# A minibinder against a glutamyl-tRNA amidotransferase

Target, a Candidatus Spechtbacteria glutamyl-tRNA amidotransferase (possibly one domain of it): MSAKKQVQQDLVVATKQNDELVRSVLRLLLSEINLKEIELGKKEEGLSEEEIQQVVLREMKKRVEAVEQYTRGGREELAARERDEAEVLKKYAPEQIGDEELISIIDDTIKKVGASNISDIGKVMRGVMAAVGSRADGSRVSAMVRERLSR

Starting 71-residue minibinder: DRDVEYFVYQRRGEKEALEAIGEATSPEEAAELLREIRRRWRAEHPDEEPLRQAIEEFIEKLRRLLERLEQ

The two are predicted to dock like this:
């Protein structure tokens, strides 16, 4: 079953159970999936599973950033809601790769492409992201690659 | 904090616009709902230009995407 169909089915269940939190989050997620389909010209065929995973990860990142903003501003009730929303989305997110495996992939990629300094970051990032896909956030990978290239 | 209240309004507006698109039965209905949201936000925030501008830019982005369905 596709991830989009799973989200649609879970929305039906949440609606029947009158679960406002889950219903709201899944409705927003479906809207974002549909808009991405339009953006990419894939309305007829739909997004790939990897593309849906990227949408989910982006939506979770928005919630994490909102938690940080609300916490800094003393709006803890709003922060708590955003944390709850991120937890709902987590069901649809790919499992994230650990630091040890990611470092190994980064080091292997650096060796493969012959990278030696920060000016090579683009080549390294392309190779690493091809290997990990949605299992590691691009900002996280970029920070680690920069650290490894600066040694 | 003023910065956090700006963020509160922006995030609420974005979620409201996205929900309207998800509930609409046609691109024409979605466009009408977005116009209603923009009108209400203008009325509620007449002198808060940065907040109003952010929501209007988001709504315009969504409107442009919806127009691509007509091509």
């Amino acid at each position: 079953m596709s991830a989009k169909k799973q989200v649609q089915q879970d929305l039906v269940v949440a609606t029947k159970q009158n679960d406002e939190l889950v219903r709201s989050v899944l409705r927003l997620l479906l809207s974002e999936i549909n808009l991405k389909e339009i953006e990419l010209g894939k309305k007829e065929e739909g997004l790939s599973e990897e593309e849906i995973q990227q949408v989910v990860l982006r939506e979770m990142k928005k919630r994490v950033e909102a938690v940080e903003q609300y916490t800094r501003g003393g709006r803890e009730e709003l922060a708590a809601r955003e944390r709850d929303e991120a937890e709902v989305l987590k069901k649809y997110a790919p499992e994230q790769i650990g630091d040890e495996e990611l470092i190994s992939i980064i080091d292997d990629t650096i060796k493969k492409v012959g990278a030696s300094n920060i000016s090579d970051i683009g080549k390294v990032m392309r190779g690493v992201m091809a290997a990990v896909g949605s299992r590691a956030d691009g900002s996280r990978v970029s920070a680690m690659v920069r650290e490894r290239l600066s040694r | 904090d003023r910065d956090v209240e700006y963020f509160v309004y922006q995030r609420r507006g974005e979620k409201e616009a996205l929900e309207a698109i998800g509930e609409a039965t046609s691109p024409e209905e979605a466009a009408e709902l977005l116009r209603e949201i923009r009108r209400r936000w203008r009325a509620e925030h007449p002198d808060e230009e940065p907040l109003r501008q952010a929501i209007e830019e988001f709504i315009e982005k969504l409107r442009r995407l919806l127009e691509r369905l007509e091509q």

The site was mostly helical. Binder helix 1 ran from a patch around target Tyr70, past the acidic Glu82 and Glu85, to Ser31 and Arg27, while helix 3 lay against target Leu35, Ile38 and Glu39. All structures and outcomes here are model predictions, and none has been tested experimentally. Each mutant was compared with the parent sequence, the best design up to that point.

## Helix 1 and the acidic patch

The first mutant combined R11L, R12Y, E19D and L69M. Binder Arg11 had formed a salt bridge with target Glu82, Arg12 sat near target Arg75, and Glu19 and Leu69 touched target Leu28 and Ile38, respectively. Computed binding went down sharply, and no reliable complex emerged. Leucine cannot pair with Glu82, which may have contributed.

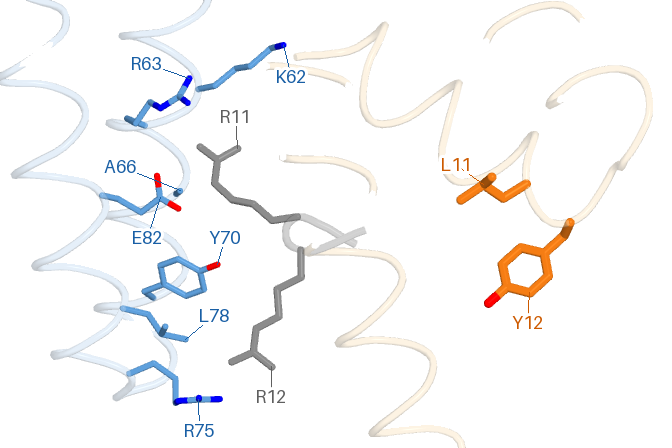
R11L and R12Y overlaid on the parent's pose near target Arg75 and Glu82, with old side chains gray, new ones orange and target residues blue. The close-ups each come from a single predicted structure, whose polar contacts are dashed; the description keeps to bonds found in a majority of the models.

F7N, R11K, K15I and L65T came next. Binder Phe7 had rested on target Ala66, Gln69 and Tyr70, Lys15 shared Glu82 with Arg11 and also reached Glu85, and Leu65 covered target Leu35, Ile38 and Glu39. The set was predicted to be severely damaging. With the placement uncertain, lost packing and charge pairing were only plausible explanations.

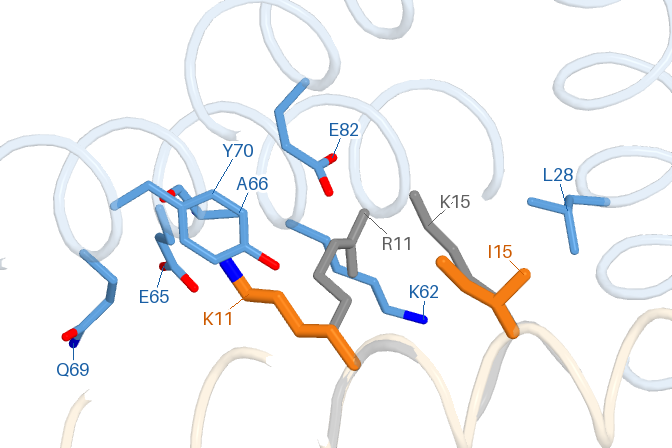
R11K and K15I overlaid on the parent's pose near target Leu28 and Glu82.

F7K and R11K were joined by E23N and L62V, at residues that had paired with target Arg27 and touched target Leu35, respectively. Predicted binding was much weaker. Binder Lys11 still paired with Glu82, but Lys15 no longer did, Lys7 retained only target Gln69, and Asn23 hardly reached Arg27. Keeping a positive charge at position 11 was apparently insufficient amid these losses.

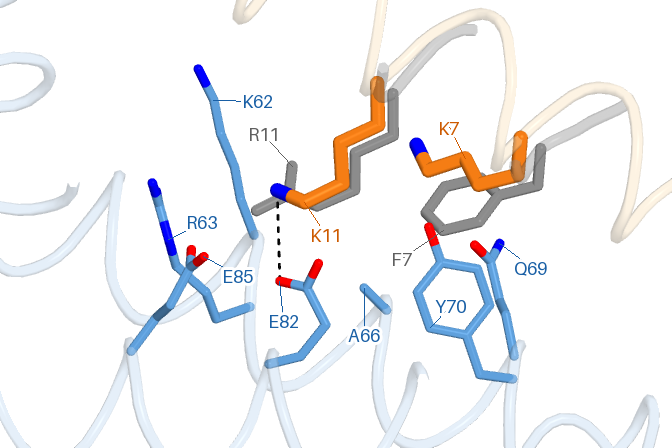
R11K and F7K beside target Gln69, Tyr70 and Glu82.

F7N, R12W and K15W replaced the ring on target Tyr70, the arginine near target Arg75 and the lysine at the acidic patch. Computed binding fell steeply, leaving no dependable binding mode. Losing the ring while adding bulky tryptophans may have unseated helix 1.

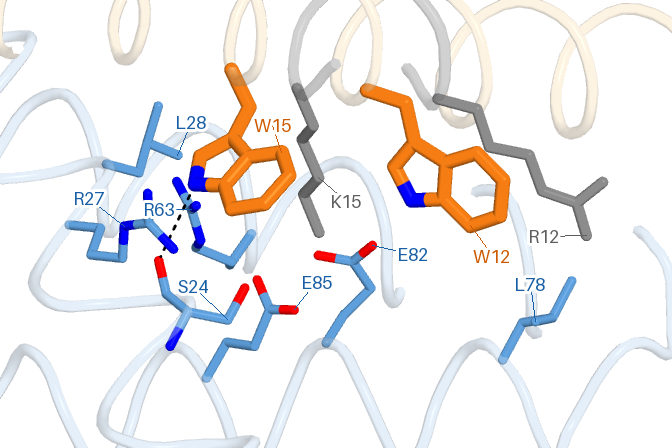
K15W and R12W near target Leu28, Glu82 and Glu85.

## The Tyr70 and Ile38 ends of the site

E5V, L18I, R68Y and L69K altered a salt bridge to target Arg75, contacts with target Ser31 and Glu32, and packing on target Ile38, where binder Arg68 also hydrogen-bonded to the backbone of Glu39. Predicted binding was weaker. Binder Ile18 kept its contacts and added target Leu28, but Val5 and Lys69 had no stable partners and Tyr68 only grazed Ile38. The cost therefore probably arose at the ends of the interface.

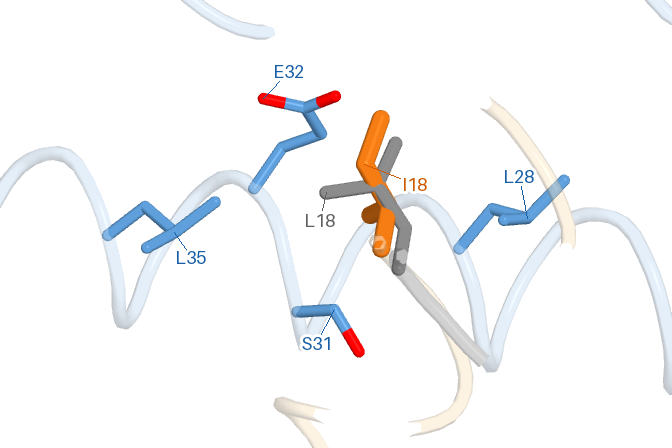
L18I among target Leu28, Ser31, Glu32 and Leu35.

F7L, V8K, R11L and L18A all lay along helix 1, where binder Val8 had touched target Tyr70 and Leu78, and the others met Tyr70, Glu82 and Glu32, respectively. They were predicted to be highly damaging, and the complex could not be modelled reliably. Placing a charge against Leu78 while removing one opposite Glu82 was a likely mismatch.

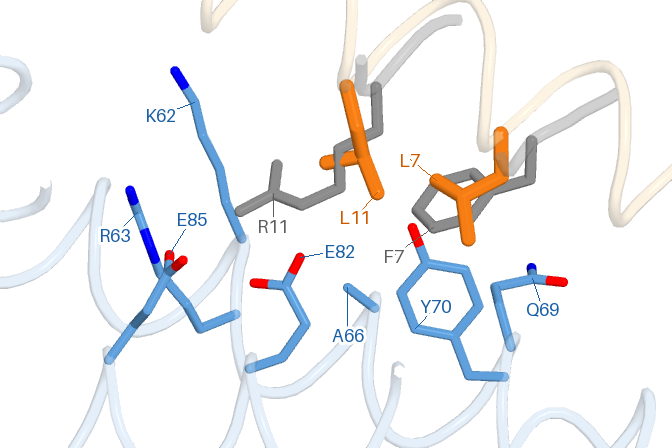
R11L and F7L overlaid on the parent's pose near target Ala66, Tyr70 and Glu82.

F7S removed the ring from target Tyr70, while L65F, R68M and L69F changed the residues around target Ile38. Computed binding went down. Binder Ser7 hydrogen-bonded to target Gln69 and Phe69 stayed on Ile38, but Phe65 retained only target Leu35 and Met68 disengaged. The new hydrogen bond seemingly could not replace the lost packing.

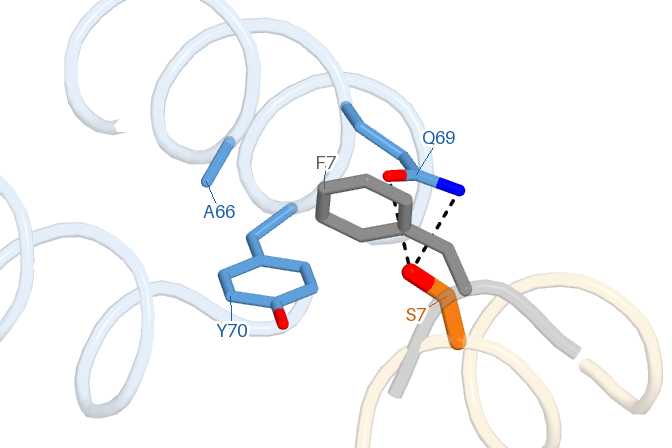
F7S facing target Ala66, Gln69 and Tyr70.

E5N, F7Y and I21K changed residues that had contacted target Arg75, Tyr70 and Leu35, respectively. Predicted binding was far weaker. Binder Asn5 gave up the salt bridge, Tyr7 packed only on target Gln69, with a backbone hydrogen bond to Tyr70, and Lys21 lay against Leu35. Greater polarity may have suited these greasy surfaces poorly.

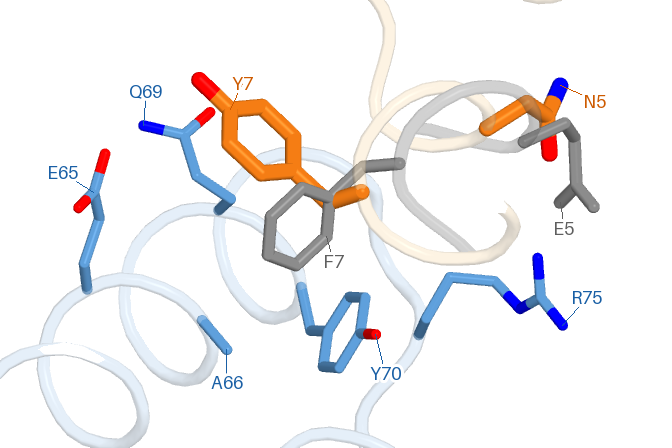
F7Y and E5N near target Gln69, Tyr70 and Arg75.

## Packing around Leu35 and Leu78

I21V shortened a side chain on target Leu35, alongside E56R and E60Q, which had no steady target partners. The mutant was predicted to be tolerated, and the parent sequence was retained. Binder Val21 still reached Leu35 and the other positions stayed uninvolved, consistent with the unchanged outcome.

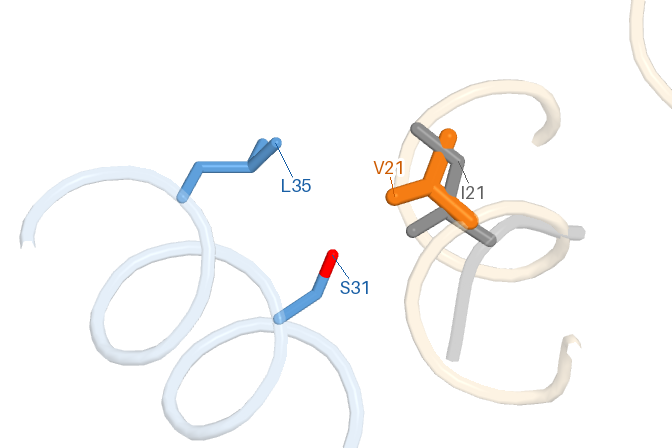
I21V beside target Ser31 and Leu35.

In D1S, V8F and L18K, the old residues had brushed target Gly73, packed on Tyr70 and Leu78, and met Ser31 and Glu32, respectively. Computed binding hardly moved, so the mutations were not kept. Binder Phe8 preserved the packing, and Lys18 formed a salt bridge with Glu32 but approached target Lys62. Binder Leu62 also left target Leu35, so gains and losses may have cancelled.

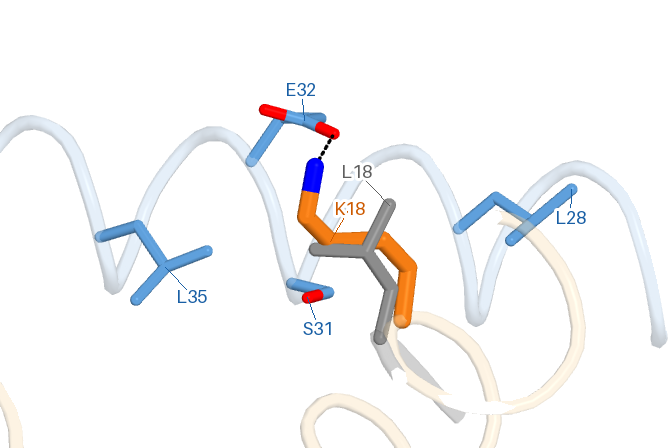
L18K among target Leu28, Ser31, Glu32 and Leu35.

V4E, E5Y, L62M and L69Y followed. Binder Val4 had nestled against target Tyr70, Gly73 and Arg75, while the others met Arg75, Leu35 and Ile38, respectively. Predicted binding was much weaker, with no trustworthy arrangement of the chains. Glutamate may have fitted poorly in the valine's niche, though no mutation could be singled out.

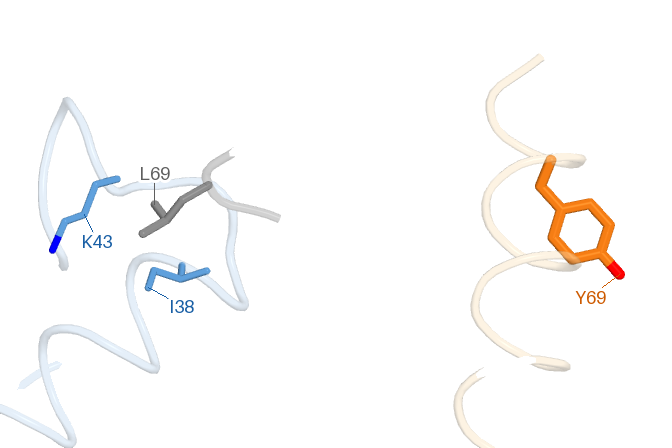
L69Y overlaid on the parent's pose near target Ile38 and Lys43.

V4A, F7W and V8A reshaped the cluster on target Tyr70, and L62D replaced a leucine on target Leu35. This combination was predicted to be damaging. Binder Trp7 kept the ring's contacts, but Ala4 lost Tyr70, Ala8 lost target Leu78, and Asp62 had no lasting partner. New salt bridges elsewhere did not compensate, and the aspartate facing a hydrophobic surface was one suspect.

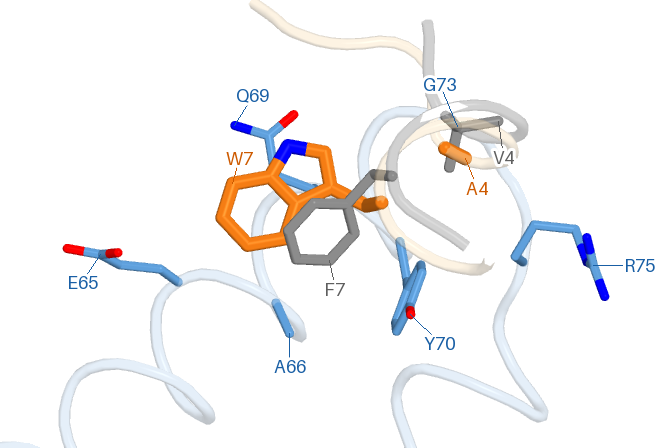
F7W and V4A around target Gln69, Tyr70 and Gly73.

V4I, V8L and L69F enlarged residues that had packed on target Tyr70 (positions 4 and 8) and Ile38. Computed binding declined. Binder Leu8 kept its partners and Phe69 added target Lys43, but Ile4 traded target Gly73 and Arg75 for Gln69. Position 4 may have had little room for growth.

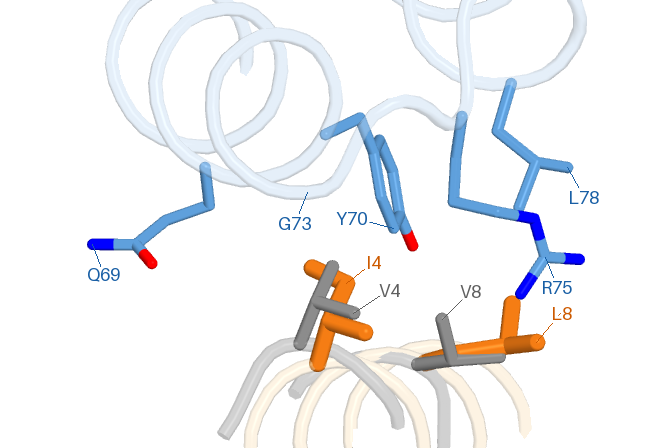
V4I and V8L near target Tyr70, Gly73 and Leu78.

V8A trimmed the contact with target Tyr70 and Leu78, together with L51A, I55V and E70I, helix 3 positions without steady target contacts. Computed binding went up, and this mutant became the parent sequence. Binder Ala8 touched only Tyr70 and the others remained off the interface, so the contacts did not explain the gain. Binder Arg12 no longer sat near target Arg75, but that had also happened in mutants predicted to bind more weakly.

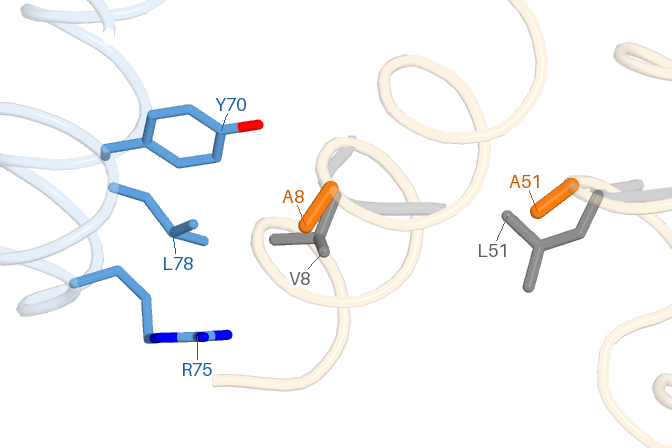
V8A and L51A, with target Tyr70, Arg75 and Leu78.

## The surface around Ser31 and Arg27

K15H, E19T and I21N were made in the new parent sequence. Binder Lys15 had paired with target Glu82 and Glu85, Glu19 met target Ser24 and Leu28, and Ile21 packed on target Ser31 and Leu35. Predicted binding was essentially unchanged, and the parent sequence stayed. His15 kept only Leu28, Thr19 skimmed it, and Asn21 hydrogen-bonded to Ser31. The lysine's salt bridges thus seemed dispensable here, perhaps because its repulsion from target Arg63 vanished too.

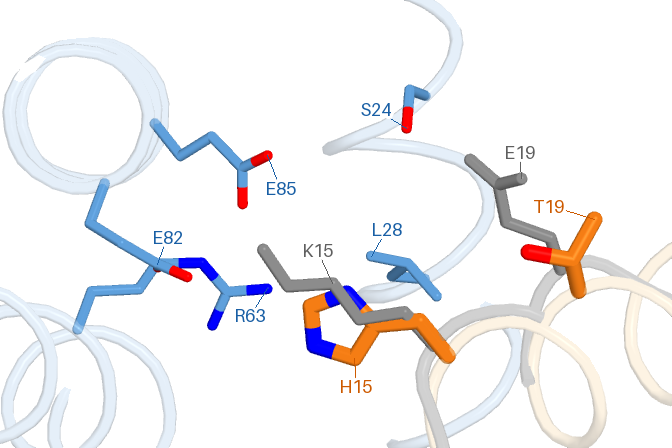
K15H and E19T near target Ser24, Leu28, Glu82 and Glu85.

L18Q and I21L changed residues packed around target Ser31, while L65M and R68H changed those on target Ile38. Predicted binding was weaker. Binder Gln18 hydrogen-bonded to target Glu32 but lost its packing, Leu21 and Met65 held only target Leu35, and His68 scarcely reached Ile38. Thinner coverage of both patches probably accounted for the decline.

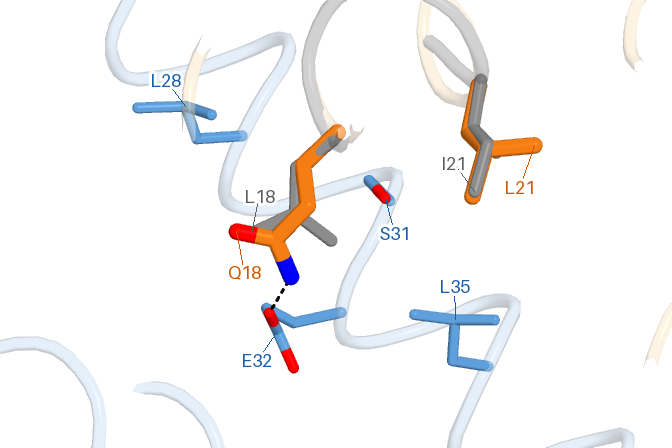
L18Q and I21L beside target Ser31, Glu32 and Leu35.

G22A, E23D and E36A involved a glycine with a backbone hydrogen bond to target Ser31, a glutamate paired with target Arg27, and a helix 2 residue off the interface. The set was predicted to be advantageous and was carried forward. Binder Ala22 kept the hydrogen bond and added packing on Arg27, while Asp23 preserved the salt bridge, although Glu19 left target Ser24 and Leu28. Alanine's methyl group and greater helix propensity may have helped, but no mutation was tested alone.

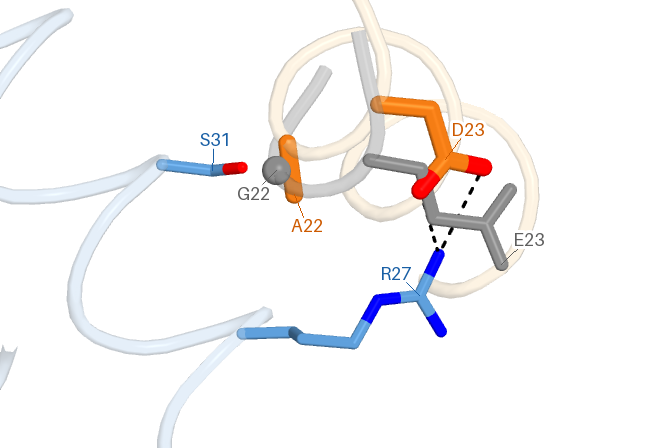
G22A and E23D beside target Arg27 and Ser31.

## What the target favors

The best design carried V8A, G22A, E23D, E36A, L51A, I55V and E70I. Its interface was modelled with confidence, and its predicted binding was far stronger than at the start.

Final sequence: DRDVEYFAYQRRGEKEALEAIADATSPEEAAELLRAIRRRWRAEHPDEEPARQAVEEFIEKLRRLLERLIQ

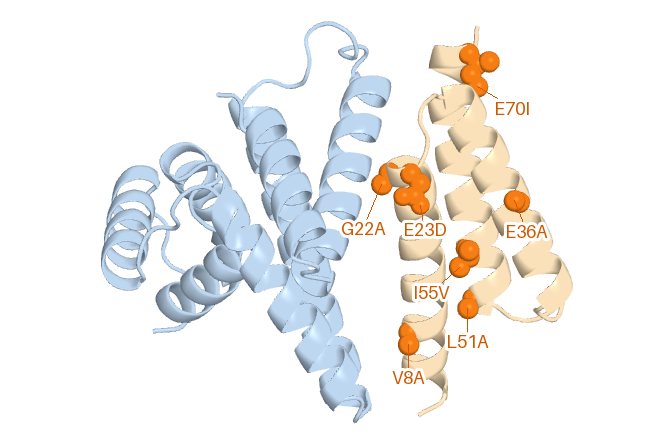
The final complex, with the target pale blue, the binder pale orange and side chains differing from the start shown as orange spheres.

Because mutations always came in groups, the preferences are inferences. The predictions favored binder Val4 and Phe7 against target Tyr70, Arg11 opposite target Glu82, and acidic residues at binder positions 5 and 23 for target Arg75 and Arg27. On helix 3, they favored leucines at 62, 65 and 69 over target Leu35 and Ile38, with Arg68 reaching the target backbone. Alanine at binder positions 8 and 22 accompanied the predicted gains, and positions 8, 15, 18 and 21 accepted some variation.

The predictions argued against combinations that replaced binder Phe7 or Arg11, thinned the packing on target Ile38, or put charges at binder positions 4, 8, 21 or 62. New polar contacts generally did not make up for lost packing.